Target, the protein with UniProt accession Q9FT69: LSTWVAHKDCLVLAATGSGKSLCFQIPALLTGKVVVVISPLISLMHDQCLKLSRHKVSACFLGSGQLDNCIEEKAMQGMYQIIYVCPETVVRLIKPLQKLAKTHGIALFAIDEAHCVSKWGHDFRPHYRKLSVLRENFCASNLEFLEYDVPIMALTATATVNVQEDILESLHLSKET

Starting binder, a nanobody numbered sequentially along its chain: QLQLVETGGGLVKPGGSLRLSCVVSGFTFSSYHMAWVRQAPGKELEWVSSILPSGGRIAYRDSVKGRFTISTDNAKNTLYLQMSSLKPEDTAVYYCARWSKDEHKTMFDYWGQGTQVTVSS

Structure prediction before any mutation:
Amino acid sequence: LSTWVAHKDCLVLAATGSGKSLCFQIPALLTGKVVVVISPLISLMHDQCLKLSRHKVSACFLGSGQLDNCIEEKAMQGMYQIIYVCPETVVRLIKPLQKLAKTHGIALFAIDEAHCVSKWGHDFRPHYRKLSVLRENFCASNLEFLEYDVPIMALTATATVNVQEDILESLHLSKET
Amino acid sequence: QLQLVETGGGLVKPGGSLRLSCVVSGFTFSSYHMAWVRQAPGKELEWVSSILPSGGRIAYRDSVKGRFTISTDNAKNTLYLQMSSLKPEDTAVYYCARWSKDEHKTMFDYWGQGTQVTVSS
């Protein structure tokens, strides 16, 4: 969390079930700004939203499995603290998300299951390699209203050194030591 | 009075089939996003499948896709879940739930009482 407070990108390596999701949920609660979470599976996103709703945290998911056509519009109007999206949907929503960052602020982008970006990994997903657009479209040099680059937090439980390096390179993340 | 009543649960052997029903009353069924959500003992809620009856849009959890079929009979205000090729890990209480249209809520606002499905040899 200290890396996020310093407005820096980070890669979180944590075992499944170790509380990895808290790394991106706590910033949303502390700042009141939106956190956008990229996830590869609708079931993972749906289950997380169910869990958060029981704790009265406003959250939604967007993607091919979202059947309510109104949720996307509400999310872009700032009605949810945490927005789960699939990779292809976040790429489509870059411009609305820039507007959301201006009106309500985006605390960070969390890329869950970040190993999916790597062809060296066991679960490669090609749409994950397009997520470098997040850095390009949410940096202070490209958006006048931003004081800082929006931090990108990549999270995975299963990454060899080669996969870790591929994550950092493919997503254009600054190295953290 | 708004009600969701599940039936059709029971004990079945692995590989078996069950059909769950949820009869709804007190709202226009076809205009709401409806879902099946399950909870195994000591576990968190798991979404299983969703349907928007008026649009014919359907989604499934990956672990049940191809084995479970969600459907509706709008004339009877009934939501179904046809479960086949059942596995022990499908053992849970299955709830029928309605997606909220309330601007201040983001998930399901009404739930049935649940029906127990037990898959055991």

All structures and effects on binding below are computational predictions, not measurements.

Trial 1. What is the expected effect of the binder substitution W99M on binding?

Prediction: Binding is expected to diminish. Neither tryptophan nor the slimmer, flexible methionine at this CDR3 position lets the binder be placed reliably on the target, so no contacts explain the difference. The starting design remains the incumbent, the best so far and the basis of the next trial.

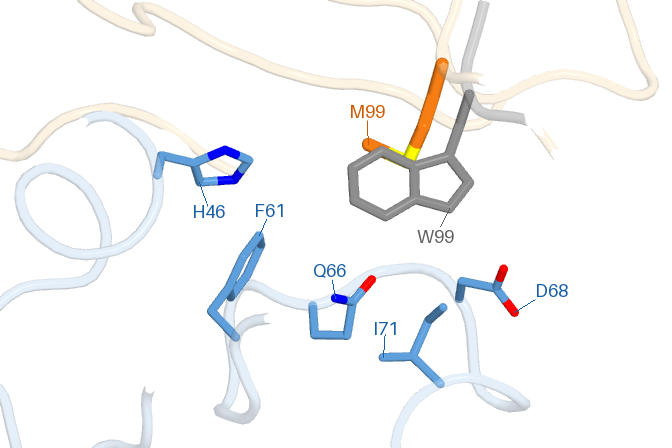
W99M, with the old side chain in gray, the new in orange, and target H46, F61, Q66, D68 and I71 in blue. In every panel, a dashed line is a polar contact in that particular model; the discussion ignores those that don't recur across predictions.

Trial 2. Does W99Y impair binding to the target?

Prediction: No, modelled binding improves greatly. Where tryptophan leaves the pose uncertain, Y99 rests against target helix residue H46 and hydrogen-bonds to it. Since methionine does not help, the benefit probably comes from a ring carrying a well-placed hydroxyl, beyond simply removing bulk. W99Y enters the incumbent.

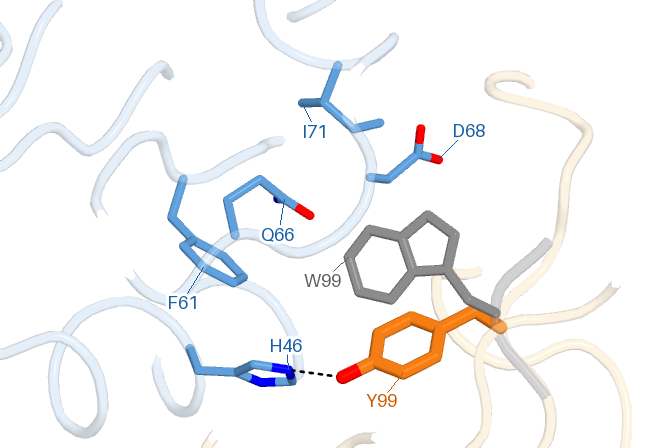
W99Y beside target H46, F61, Q66, D68 and I71.

Trial 3. Is binding diminished in the F108E variant?

Prediction: Yes, predicted binding is sharply diminished. F108 in CDR3 lies against target H46 and L50, whereas the glutamate variant has no dependable pose. A charged carboxylate is probably a poor replacement for an aromatic ring covering a leucine. F108 stays.

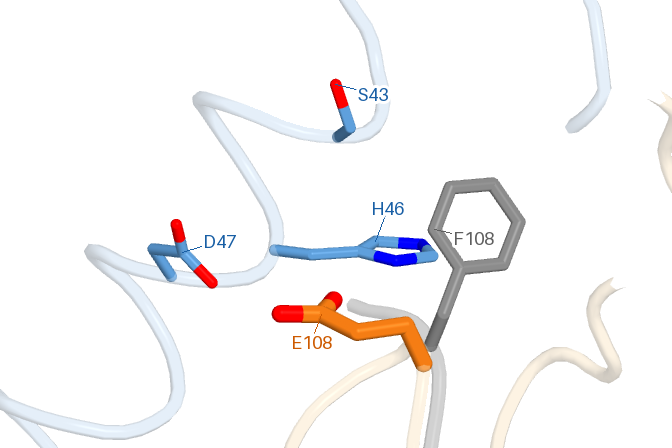
F108E near target S43, H46 and D47, with the old binder laid onto the new pose.

Trial 4. How does H33Y alter the interaction with the target?

Prediction: The computed interaction is essentially unaltered. At this CDR1 position, histidine and tyrosine both hydrogen-bond to the backbone of target L67 and contact L67 and D68. One polar ring apparently serves as well as the other against this loop. The incumbent keeps H33.

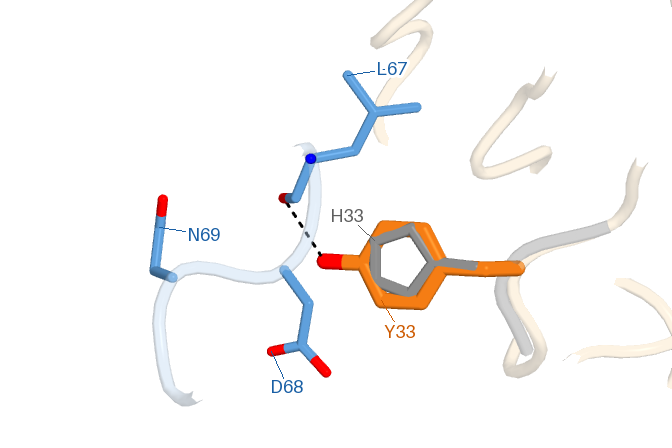
H33Y beside target L67, D68 and N69.

Trial 5. What effect should R57Y have on binding?

Prediction: Binding is expected to fall steeply. R57 in CDR2 leans on target L67 and hydrogen-bonds to its backbone; with tyrosine, the binder's placement becomes uncertain. Arginine's flexible reach and hydrogen-bond donors may suit this loop better than a rigid ring does. R57 stays.

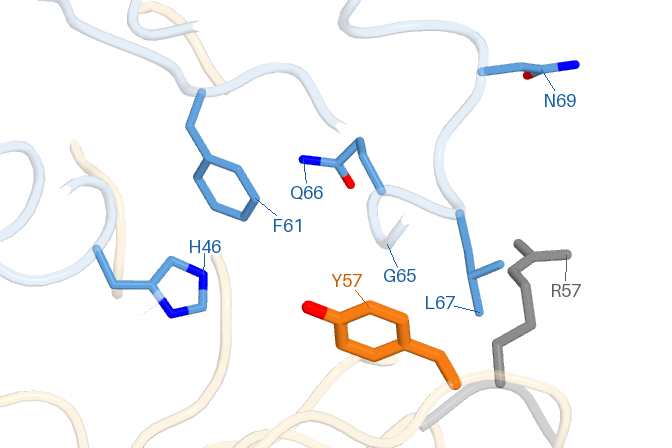
R57Y with target residues including G65, Q66, L67 and N69.

Trial 6. Does L52N impair binding?

Prediction: No, it improves predicted binding. Both leucine and asparagine at this CDR2 position only graze target L67, so their contacts do not explain the gain. A polar side chain may simply be more comfortable at the interface's edge. L52N joins W99Y in the incumbent.

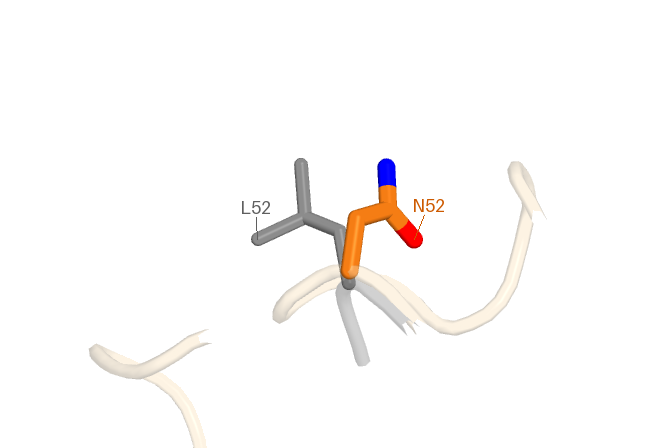
L52N, with no target residue close enough to be drawn.

Trial 7. Is binding diminished in the H33D + S50Q + M107L variant?

Prediction: Yes, modelled binding is greatly diminished. In the incumbent, H33 contacts target L67 and D68, and S50 in CDR2 brushes target H46 and L67. M107 in CDR3 nestles against target H46, C49 and L50, its backbone hydrogen-bonding to target S53. The variant has no reliable pose, and no single substitution can be blamed. None is kept.

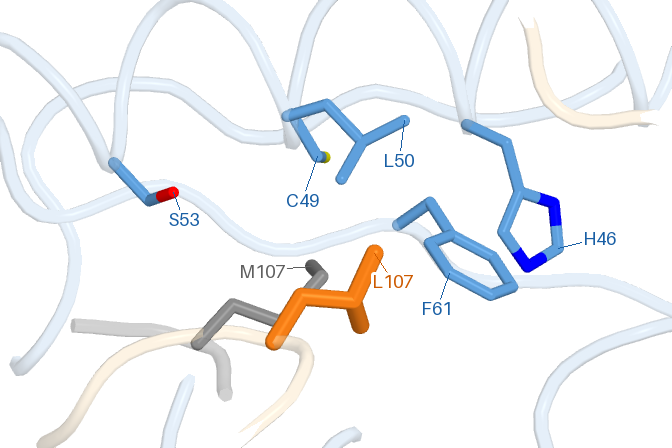
M107L beside target H46, C49, L50, S53 and F61.

Trial 8. How does I51L + I58M + F108Y alter the interaction?

Prediction: The computed interaction is diminished. CDR2 positions 51 and 58 only skim target L67, before and after. Y108 keeps the ring's contacts with target H46 and L50 and adds a hydrogen bond to H46, while binder Y99 loses its own bond to that histidine. Binder R57 also loses the hydrogen bonds it makes in the incumbent, to target N69 and the Q66 backbone.

New packing of Y99 against target D68 and M107 against target F61 apparently does not compensate. The tyrosines may compete for H46, but no substitution is isolated here. The incumbent stands.

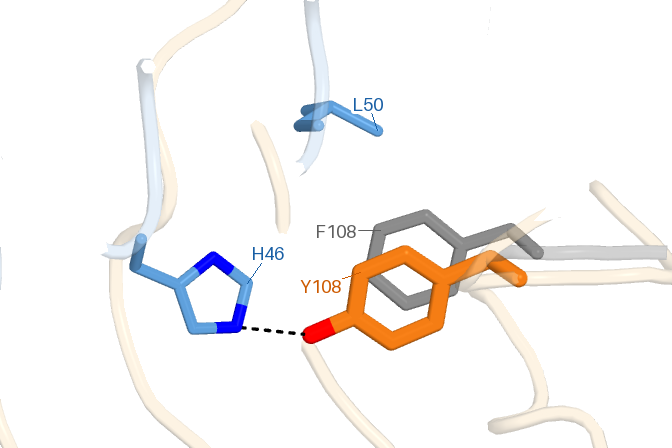
F108Y beside target H46 and L50.

Trial 9. What is the expected effect of H33V + S50Y + M107L?

Prediction: Binding is expected to weaken greatly. The incumbent's H33 and, marginally, S50 meet the target's L67 loop, while M107 covers the H46 helix. The variant cannot be placed with confidence. M107L also appears in trial 7, which casts suspicion on branched leucine, but positions 33 and 50 change both times. Nothing is carried forward.

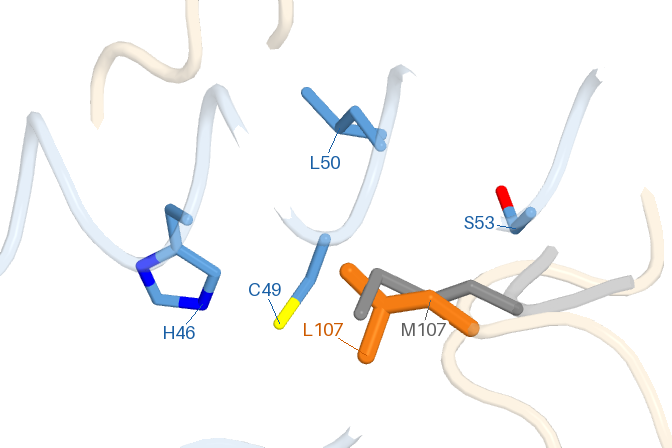
M107L beside target H46, C49, L50 and S53.

Trial 10. Does M107N impair binding?

Prediction: Yes, predicted binding is severely impaired. Methionine lies across target H46, C49 and L50, and with asparagine no trustworthy pose emerges. A short polar amide probably cannot cover this largely nonpolar patch of helix. M107 stays.

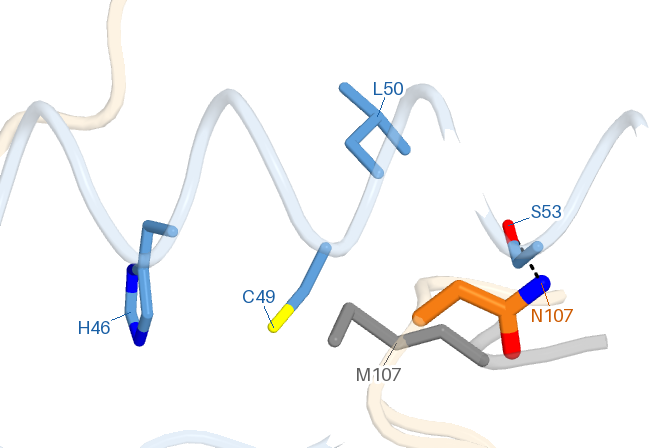
M107N beside target H46, C49, L50 and S53.

Trial 11. Is binding diminished in the H33N + S50N + E103W variant?

Prediction: No, modelled binding is enhanced. N33 keeps contact with target L67 but gives up D68. Where serine hardly touches the target, N50 packs against L67 and hydrogen-bonds to the G65 backbone. In CDR3, E103 forms a salt bridge with target K74 and contacts M79 and Y80; W103 instead lies against target C60, F61, Q66, I71 and Y80. Binder H104 also gains packing against target M79.

Burying a broad ring may outweigh the lost salt bridge, though the credit cannot be divided among the substitutions. All three enter the incumbent.

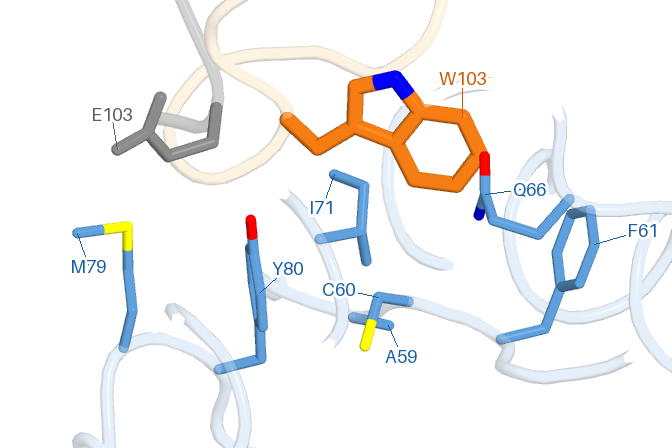
E103W with target residues including C60, F61, Q66, I71, M79 and Y80.

Trial 12. How does N33Y + R57V alter the interaction?

Prediction: The computed interaction is greatly diminished. Y33 keeps contact with target L67 and adds a hydrogen bond to its backbone. However, V57 makes no lasting contact, whereas arginine touches L67 and hydrogen-bonds to target N69 and the Q66 backbone. Binder N50 loses its hold on target G65 and L67, and W103 on Q66, although binder I58 and Y99 gain packing on that loop.

Tyrosine at 33 is tolerated in trial 4, so the short, nonpolar valine is the likelier cause, though the surrounding sequence now differs. Neither substitution is kept.

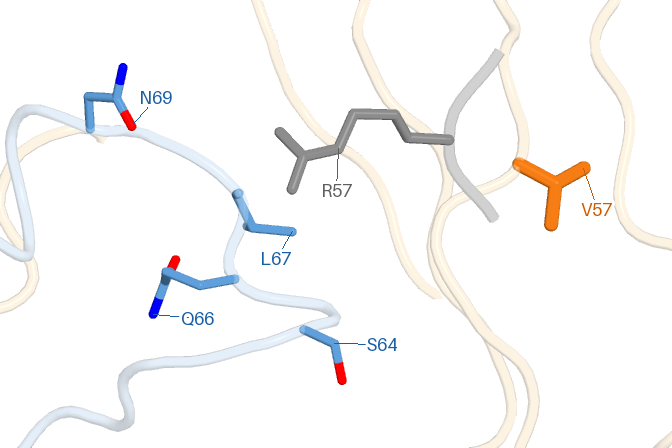
R57V near target S64, Q66, L67 and N69.

Trial 13. What effect should H104M have on binding?

Prediction: No appreciable effect is expected. H104 in CDR3 contacts target M79 and hydrogen-bonds to its backbone. Methionine forfeits that bond but touches both M79 and Y80, plausibly an even trade of polar contact for nonpolar packing. The incumbent keeps H104.

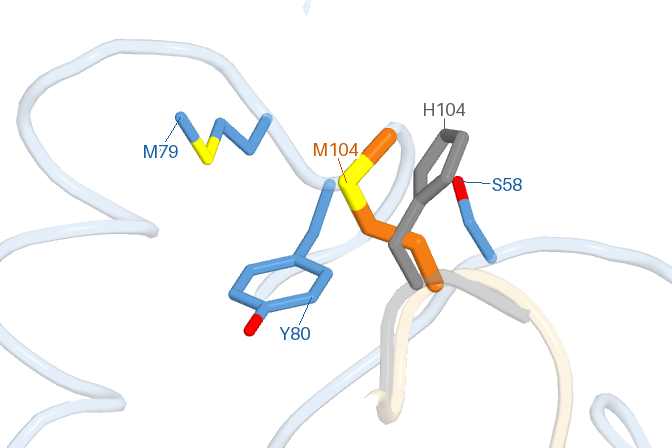
H104M beside target S58, M79 and Y80.

Trial 14. Does N50L + R57N impair binding?

Prediction: Yes, modelled binding is strongly impaired. Both new side chains still touch target L67, but the hydrogen bonds to target G65, Q66 and N69 disappear, as does W103's contact with Q66. A new salt bridge between binder E44 and target K51 does not make up the difference. Leucine's side chain cannot hydrogen-bond and asparagine lacks arginine's reach, suggesting that packing alone holds this loop poorly. Their separate effects are unresolved, and the incumbent stands.

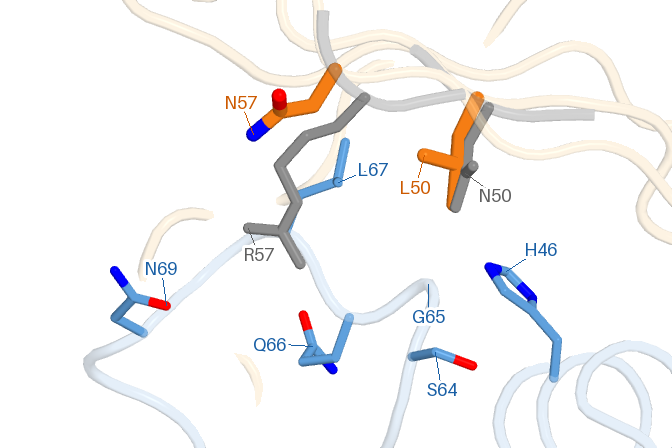
N50L + R57N with target residues including G65, Q66, L67 and N69.

The best design overall carries H33N + S50N + L52N + W99Y + E103W. It has a confidently modelled interface and is predicted to bind far better than the start.

Its sequence: QLQLVETGGGLVKPGGSLRLSCVVSGFTFSSYNMAWVRQAPGKELEWVSNINPSGGRIAYRDSVKGRFTISTDNAKNTLYLQMSSLKPEDTAVYYCARYSKDWHKTMFDYWGQGTQVTVSS

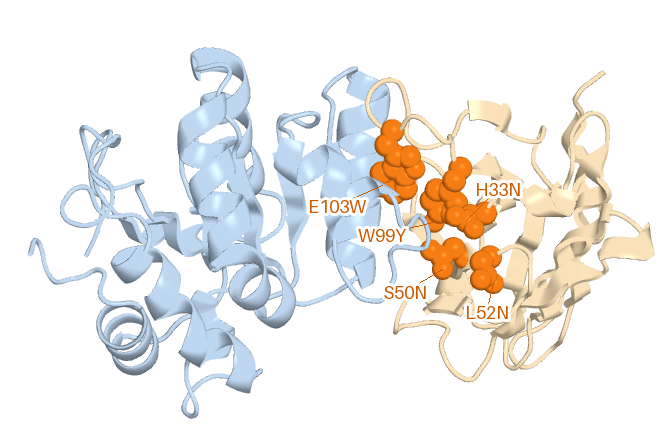
The whole final complex, with the target in pale blue, the binder in pale orange and side chains that differ from the start as orange spheres.

Against the target's H46 helix, the predictions favor a hydrogen-bonding tyrosine at binder position 99, a flexible nonpolar methionine at 107 and phenylalanine at 108. Binder framework residues L45, W47, R61 and W111 also contact this helix, though no trial varies them.

Along the target loop from G65 to N69, they favor hydrogen bonding as well as packing: a long arginine at binder position 57, with a small polar asparagine nearby at 52. Asparagines at 33 and 50 are favored as a set with tryptophan at 103, which covers the patch around target F61, I71 and Y80. Binder position 104 accepts histidine or methionine.

The predictions argue against tryptophan or methionine at 99, a short polar residue at 107, a negative charge at 108, and replacing the arginine at 57.